Scientist: The target is a DUF4387 family protein from Alphaproteobacteria: MAKLKDVARYVRSKAAGPFWITVDIFFPSRDVYDISRDAAGLATTAIEQALRLDPGSAKRVDVPDLAVIKYAYPRRHAQGGAFERDMHGGQQFVPLLELEI

The starting antibody Fv is: VH: QVQLVQSGAEVKKPGSSVKVSCKASGGTLNNYVVNWVRQAPGQGLEWMGGITPIYGMTNYAQKFQGRVTITADKSTSTAYMELSSLRSEDTAVYYCARDLSSYDYGPNAMGVWGQGTTVTVSS VL: QSVLTQPPSASGTPGQRVTISCSGSSSNIGKQDVNWYQQLPGTAPKLLIYDNDERPSGVPDRFSGSKSGTSASLAISGLQSEDEADYYCAAVDIDRTALVFGGGIKLTVL

Modelled complex:
């Protein structure tokens, strides 16, 4: 098993419209993408668990020609207490860096 | 010069459903948020919901939750809004509107609007 | 009934400056950018101002926007007869997970 940070070329997250966050995983080549795409740690359910998302809330889109896997999920909302958010979603990917795939 | 062309006017009976289409020409919807906004006669604008077609992600106004379904066909750059269990108060002009910028960049502002589709619900 | 509050009407004379207001709350205008839409009679709305004060290409610079606290304003200088229209403010509301509009303000040019 390898950590995502050691397999991926680049991982990013960003706001997607007003209500969603996206996380993109860029692989160094099509061959690495093809080997990695079916890893259990990259299943949508595994990503939901690693990011502490509600089950079934994330969507996955593969772009094989660019060697990319993209995930989208709802932004967290304020819930009565302190309500701090990463405004641009730029740090949402960080929990995935240590993910075993 | 992207344009949004909507399907034609509809006359419906209470209890039925309507599905309005919204097709991009001269551009794409796929990487943009597409919103649906309606306007009853003599009334203001009312947001119904939206979709980001590349992911199929949807959001609906609470008032329409359970009655509205927004979908998109990426291969034709066409979005759809279906409203079920129609009532007389659903008589309105229904607009689709695409955001000014792609979903991952810039403002959440509806920069391109369709021409509107009049839906009349009468017995 | 609209989440954002606008007066129902305003008026001005040609050449004058008019200011159109919009009131919201901390869940929308207080934390989110304001957009403005112009709707000429019988037509679809048109984006007039985005991100509080930015103009899309083709919108004259006599239209300007501003925001302070939970309120926003649209100013129209050098008023012209073709500016007679309905004007809507809009913003994301984070608590409602929705886009919200003002009730619209009918501007009459006398």
């Amino acid at each position: 098993m390898a950590k995502l940070k050691d397999v991926a070329r680049y991982v990013r997250s960003k706001a997607a419209g007003p209500f969603w966050i996206t996380v993109d995983i860029f692989f160094p080549s099509r061959d690495v993408y093809d080997i990695s795409r079916d890893a259990a740690g990259l299943a949508t359910t595994a990503i939901e668990q690693a990011l502490r998302l509600d089950p079934g809330s994330a969507k996955r889109v593969d772009v094989p020609d660019l060697a990319v896997i993209k995930y989208a999920y709802p932004r967290r909302h304020a819930q009565g207490g302190a309500f701090e958010r990463d405004m641009h979603g730029g740090q949402q990917f960080v929990p995935l860096l240590e993910l075993e795939i | 010069q992207v344009q949004l062309v909507q399907s034609g006017a509809e006359v419906k009976k209470p209890g039925s459903s309507v599905k309005v289409s919204c097709k991009a020409s001269g551009g794409t919807l796929n990487n943009y948020v597409v919103n649906w906004v309606r306007q009853a006669p003599g009334q203001g604008l009312e947001w119904m919901g939206g979709i980001t077609p590349i992911y199929g992600m949807t959001n609906y106004a609470q008032k329409f939750q359970g009655r509205v379904t927004i979908t998109a066909d990426k291969s034709t750059s066409t979005a759809y809004m279906e409203l079920s269990s129609l009532r007389s108060e659903d008589t309105a002009v229904y607009y689709c509107a695409r955001d000014l910028s792609s979903y991952d960049y810039g403002p959440n502002a509806m920069g391109v609007w369709g021409q509107g589709t009049t839906v009349t619900v009468s017995s | 009934q609209s989440v954002l509050t606008q007066p129902p009407s305003a008026s001005g004379t040609p050449g004058q400056r008019v200011t159109i207001s919009c009131s919201g709350s901390s869940s929308n205008i207080g934390k989110q950018d304001v957009n403005w839409y112009q709707q000429l009679p019988g037509t679809a709305p048109k984006l007039l101002i985005y991100d509080n004060d930015e103009r899309p290409s083709g919108v004259p610079d006599r239209f300007s926007g501003s925001k302070s606290g939970t309120s926003a304003s649209l100013a129209i200088s050098g008023l012209q007869s073709e500016d007679e229209a309905d004007y809507y403010c809009a913003a994301v509301d984070i608590d409602r997970t929705a886009l919200v509009f003002g009730g619209g303000i009918k501007l009459t040019v006398l």

All structures and binding effects here are computational predictions, with no experimental measurements behind them.

Numbering each chain sequentially, with H: for heavy, L: for light and no prefix for the target, what does L:V92→W in CDR-L3 do?

Colleague: It is predicted to be very damaging. Valine rests against target loop residues P18 and F19, whereas the tryptophan variant cannot be placed reliably on the target. The large ring probably lacks room.

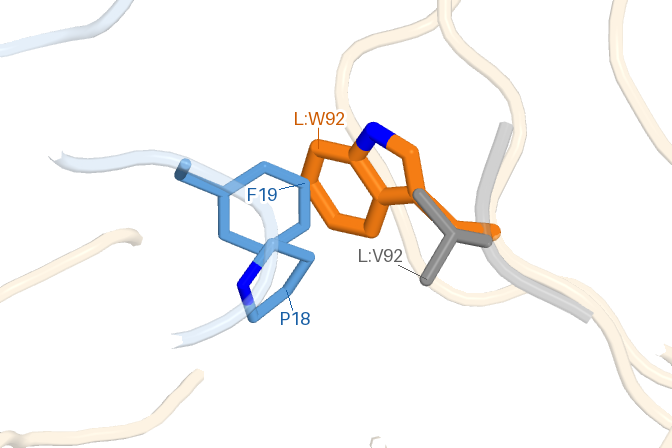
L:V92→W beside P18 and F19, overlaid on the baseline pose, with the old side chain gray, the new one orange and target residues blue. In every panel, a dashed line is a polar contact in that particular model; a bond that most other predictions lack is treated as absent in the text.

Scientist: What about L:I94→E, in the same loop?

Colleague: Predicted affinity falls. The isoleucine has a backbone hydrogen bond to H77. Glutamate could in principle keep such a bond, but this variant has no dependable pose, so the cause is unclear.

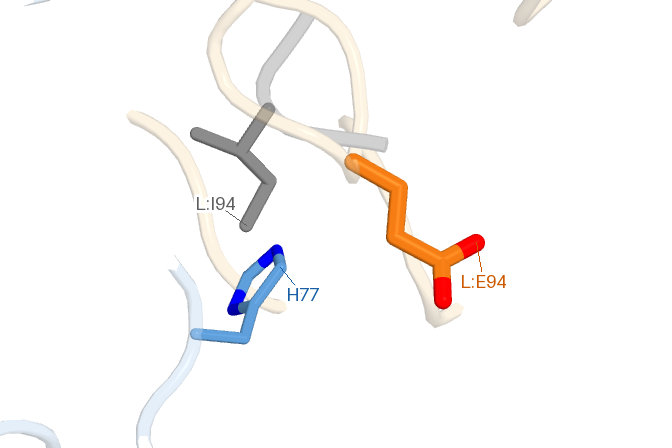
L:I94→E with the target's H77.

Scientist: And H:Y55→F in CDR-H2?

Colleague: That is a better predicted binder and becomes the baseline. Both rings lie against T22, V61, K70 and A72 on the target's strands. Since only the hydroxyl goes, I infer that this patch suits a ring without a polar group to bury.

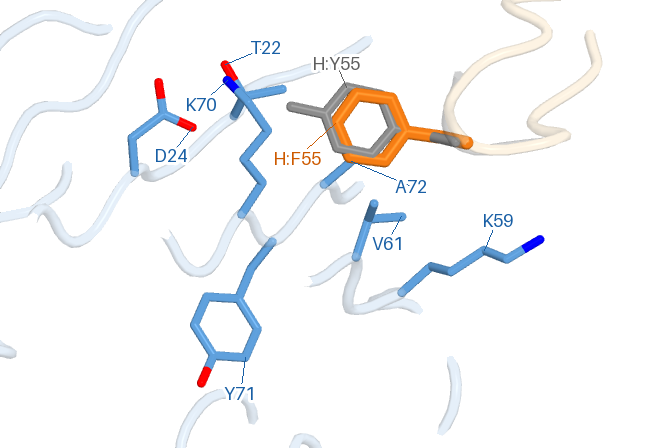
H:Y55→F among T22, V61, K70, A72 and their neighbours.

Scientist: With H:F55 in place, how does L:I94→E fare?

Colleague: It is again expected to be a weaker binder. The backbone bond to H77 disappears, and glutamate finds no lasting partner. L:T97 also loses its packing against F19, while L:R96 comes near the similarly charged R75. The edit seems to unsettle the surrounding loop.

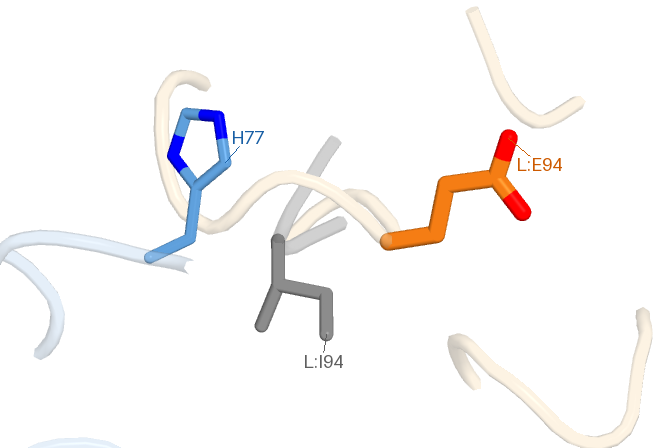
L:I94→E, shown with H77.

Scientist: What happens with L:T97→P, also in CDR-L3?

Colleague: Predicted affinity falls sharply. Threonine touches F19 and hydrogen-bonds to H77, while proline keeps only the F19 contact. Proline has neither a hydroxyl nor a backbone NH, and it restricts the backbone, so the lost bond or the added stiffness may matter in this baseline.

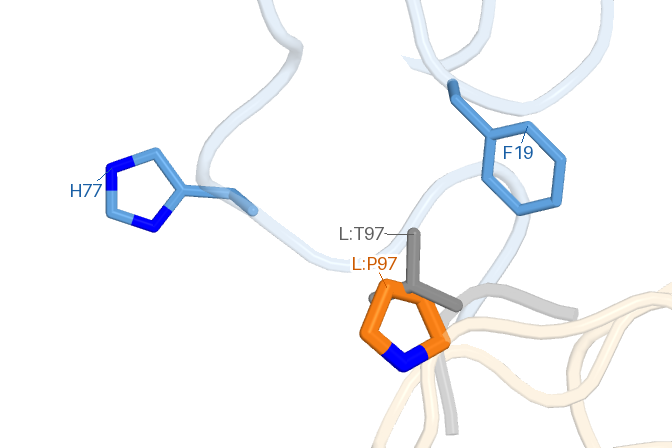
L:T97→P beside F19 and H77.

Scientist: How about L:V92→Y?

Colleague: It is a far poorer predicted binder. Valine's fit against P18 and F19 gives way to an uncertain pose. With tyrosine and tryptophan behaving alike, the space looks too tight for a large aromatic.

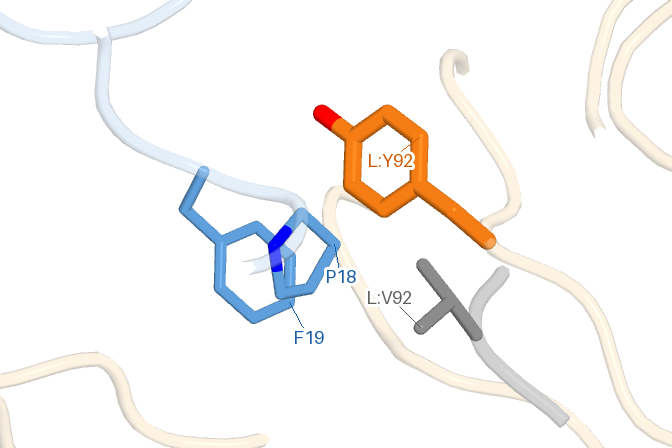
L:V92→Y overlaid on the baseline pose, with P18 and F19.

Scientist: Moving to CDR-H3, what does H:D104→S do?

Colleague: It is predicted to be damaging. In this baseline, aspartate forms a salt bridge with R12 and a backbone hydrogen bond to K14. Serine only grazes K14 and A15. Elsewhere, H:V33 gains contact with A16 and W20, and H:T52 with W20, but the hydrogen bonds from H:N59 to W20 and H:Y103 to G17 vanish. The negative charge may help anchor the loop.

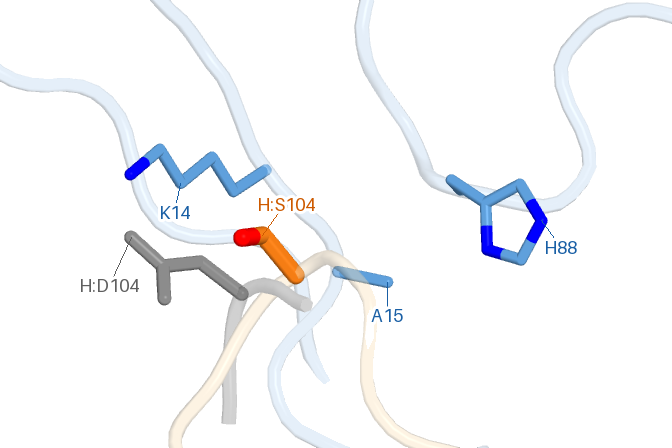
H:D104→S near K14, A15 and H88, with the earlier binder overlaid on the new pose.

Scientist: And L:T97→F?

Colleague: Expect a weaker binder. Phenylalanine lies against both F19 and H77, but gives up threonine's hydrogen bond to H77. The added packing apparently fails to offset the lost bond or the cost of fitting a ring there.

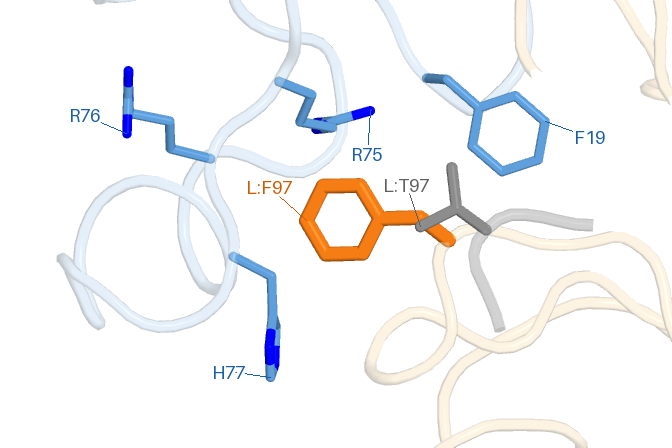
L:T97→F with F19, R75, R76 and H77.

Scientist: What about H:N108→D in CDR-H3?

Colleague: Predicted affinity falls. Both residues sit against G17 and P18, so the contacts do not explain it. Possibly it is costly to shield a carboxylate from water beside these uncharged residues.

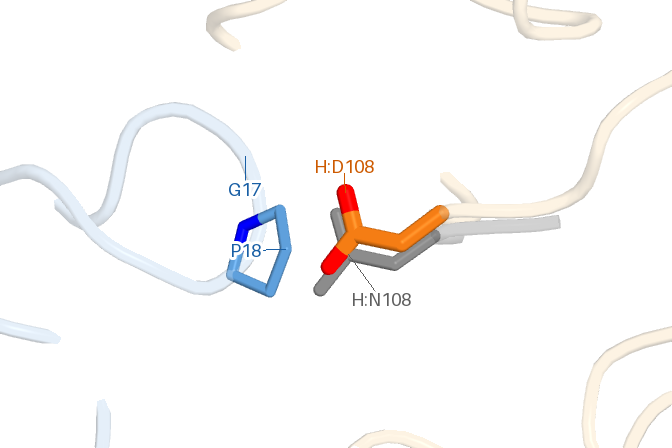
H:N108→D beside G17 and P18.

Scientist: Back in CDR-L3, how does L:L99→W do?

Colleague: It is predicted to be advantageous, and joins H:Y55→F in the baseline. Leucine only brushes P18 and F19, whereas tryptophan packs against F19. Its broad ring plausibly fills space that leucine leaves open beside this aromatic target residue.

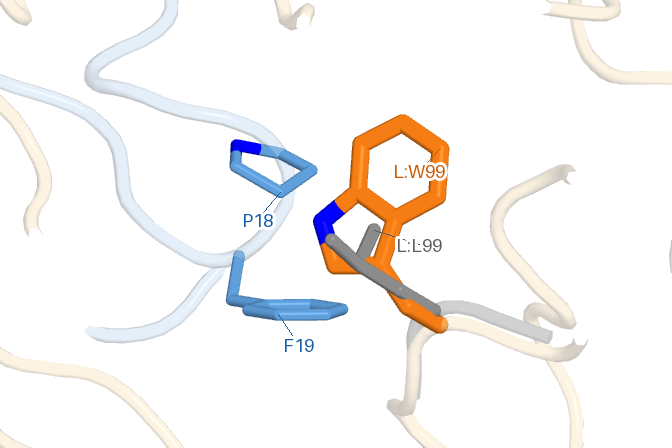
L:L99→W with P18 and F19.

Scientist: What does H:F55→L do?

Colleague: It is expected to give a much weaker binder. Phenylalanine here spans T22, K59, V61, K70 and A72, and leucine retains only T22. A new hydrogen bond from H:Y103 to K70 does not compensate. Being hydrophobic seems insufficient without the reach and flat face of a ring.

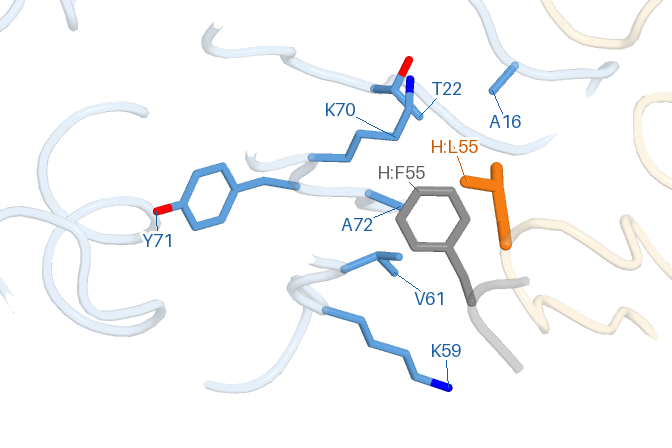
H:F55→L amid target residues including T22, K59, V61, K70 and A72.

Scientist: And L:K31→L in CDR-L1?

Colleague: That variant is a poorer predicted binder. Lysine lightly touches Q79 and M87, and leucine keeps just the faint M87 contact. Such marginal contacts explain little, although a charged side chain may suit this edge of the interface better.

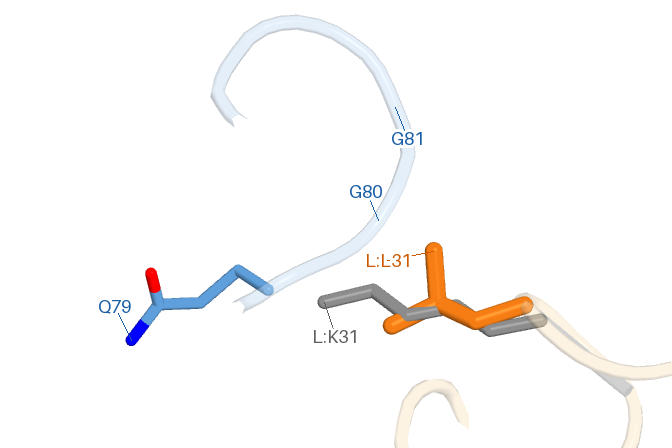
L:K31→L near Q79, G80 and G81.

Scientist: How does H:Y103→E in CDR-H3 fare?

Colleague: Predicted affinity falls steeply. Tyrosine rests on A16 and T22, and its backbone hydrogen-bonds to that of G17. Glutamate keeps A16 and gains a salt bridge with K70, but loses T22 and the backbone bond. H:F55 also trades K59 for Y71, and L:W99 picks up P18. The new charge pair appears to be worth less than the ring's packing and the backbone pairing.

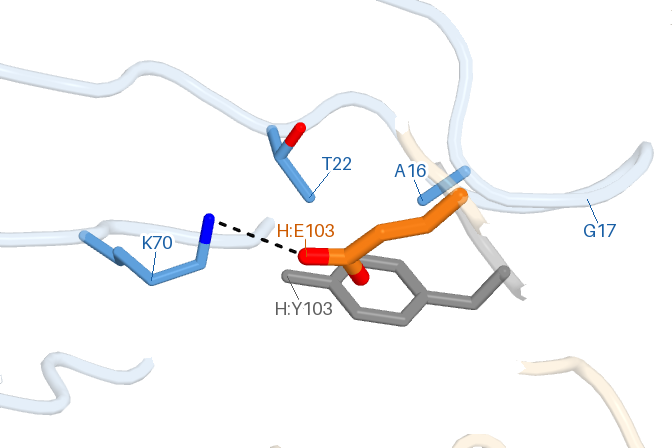
H:Y103→E with A16, G17, T22 and K70.

Scientist: What about H:T52→L in CDR-H2?

Colleague: Predicted affinity rises, and the edit is carried into the baseline. Threonine has no consistent target contact, but leucine reaches W20 on a target strand. H:V33 now meets W20 too, H:F55 adds Y71, and H:M57 adds Y73. The H:N59 hydrogen bond to W20 and the L:V92 contact with F19 are lost. Better hydrophobic cover around W20 probably outweighs those losses.

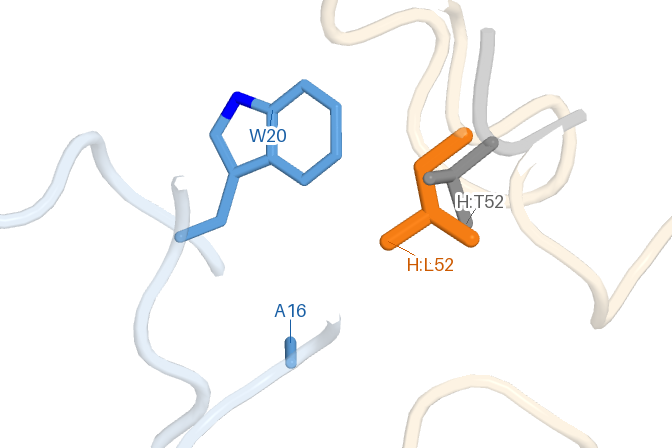
H:T52→L beside A16 and W20.

Scientist: On this baseline, what does L:T97→P do?

Colleague: It is predicted to be tolerated, with about the same affinity, so threonine stays. Here threonine contacts F19 without bonding to H77, and proline touches both. Proline thus has no hydrogen bond to H77 to remove, which may explain the contrast with its earlier large penalty. An edit's effect can depend on the rest of the design.

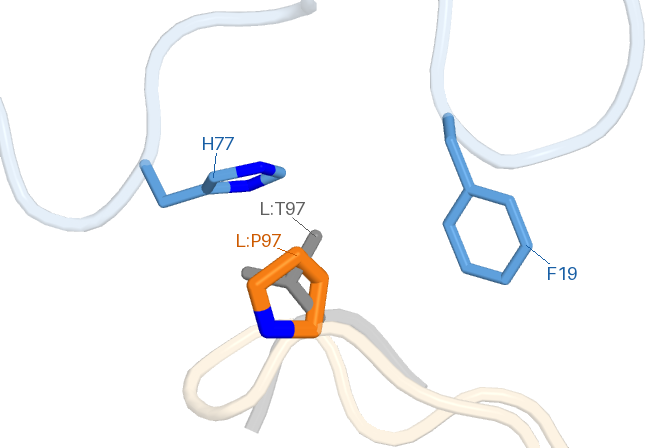
L:T97→P, shown with F19 and H77.

Scientist: And L:D33→E in CDR-L1?

Colleague: Predicted affinity is essentially unchanged, and the baseline keeps aspartate. Neither acid makes sustained contact with the target. L:T97 regains its hydrogen bond to H77 without evident benefit, which cautions against giving that bond too much weight.

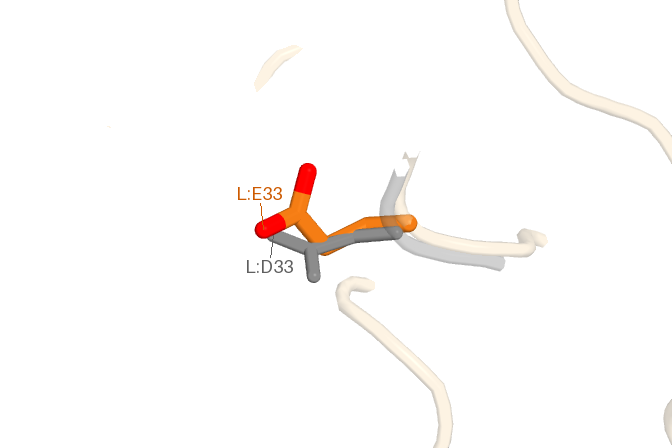
L:D33→E, with no target residue near enough to draw.

Scientist: Which design comes out best overall?

Colleague: The one carrying H:T52→L/H:Y55→F/L:L99→W is a far better predicted binder than the start, and its interface is modelled with confidence. Its sequence is: VH: QVQLVQSGAEVKKPGSSVKVSCKASGGTLNNYVVNWVRQAPGQGLEWMGGILPIFGMTNYAQKFQGRVTITADKSTSTAYMELSSLRSEDTAVYYCARDLSSYDYGPNAMGVWGQGTTVTVSS VL: QSVLTQPPSASGTPGQRVTISCSGSSSNIGKQDVNWYQQLPGTAPKLLIYDNDERPSGVPDRFSGSKSGTSASLAISGLQSEDEADYYCAAVDIDRTAWVFGGGIKLTVL

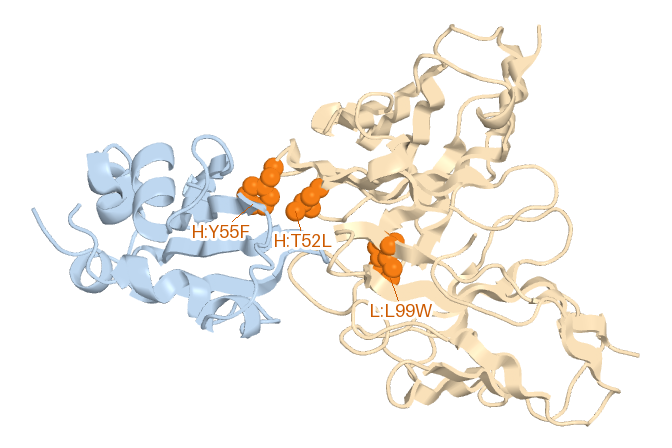
The whole final complex, with the target pale blue, the binder pale orange and the side chains changed from the start as orange spheres.

Scientist: So what does this target want from a binder?

Colleague: The predictions favor well-fitted hydrophobic packing over its strands and the loop from G17 to F19. On the strands, that means phenylalanine at H:55 over tyrosine and especially leucine, with H:L52 against W20. H:V33 and H:M57 also cover W20, though no variant tests them. At the loop, they favor a large aromatic at L:99, joining H:W47 on F19, but a compact valine at L:92 and a neutral asparagine at H:108.

In CDR-H3, they favor keeping H:Y103, with its packing and backbone bond to G17, and the acidic H:D104 near R12 and K14. Threonine is the safest choice seen at L:97, where proline's effect depends on the background. They argue against large aromatics at L:92, phenylalanine at L:97, leucine at L:31, and new acids at L:94, H:103 or H:108, even where a salt bridge forms.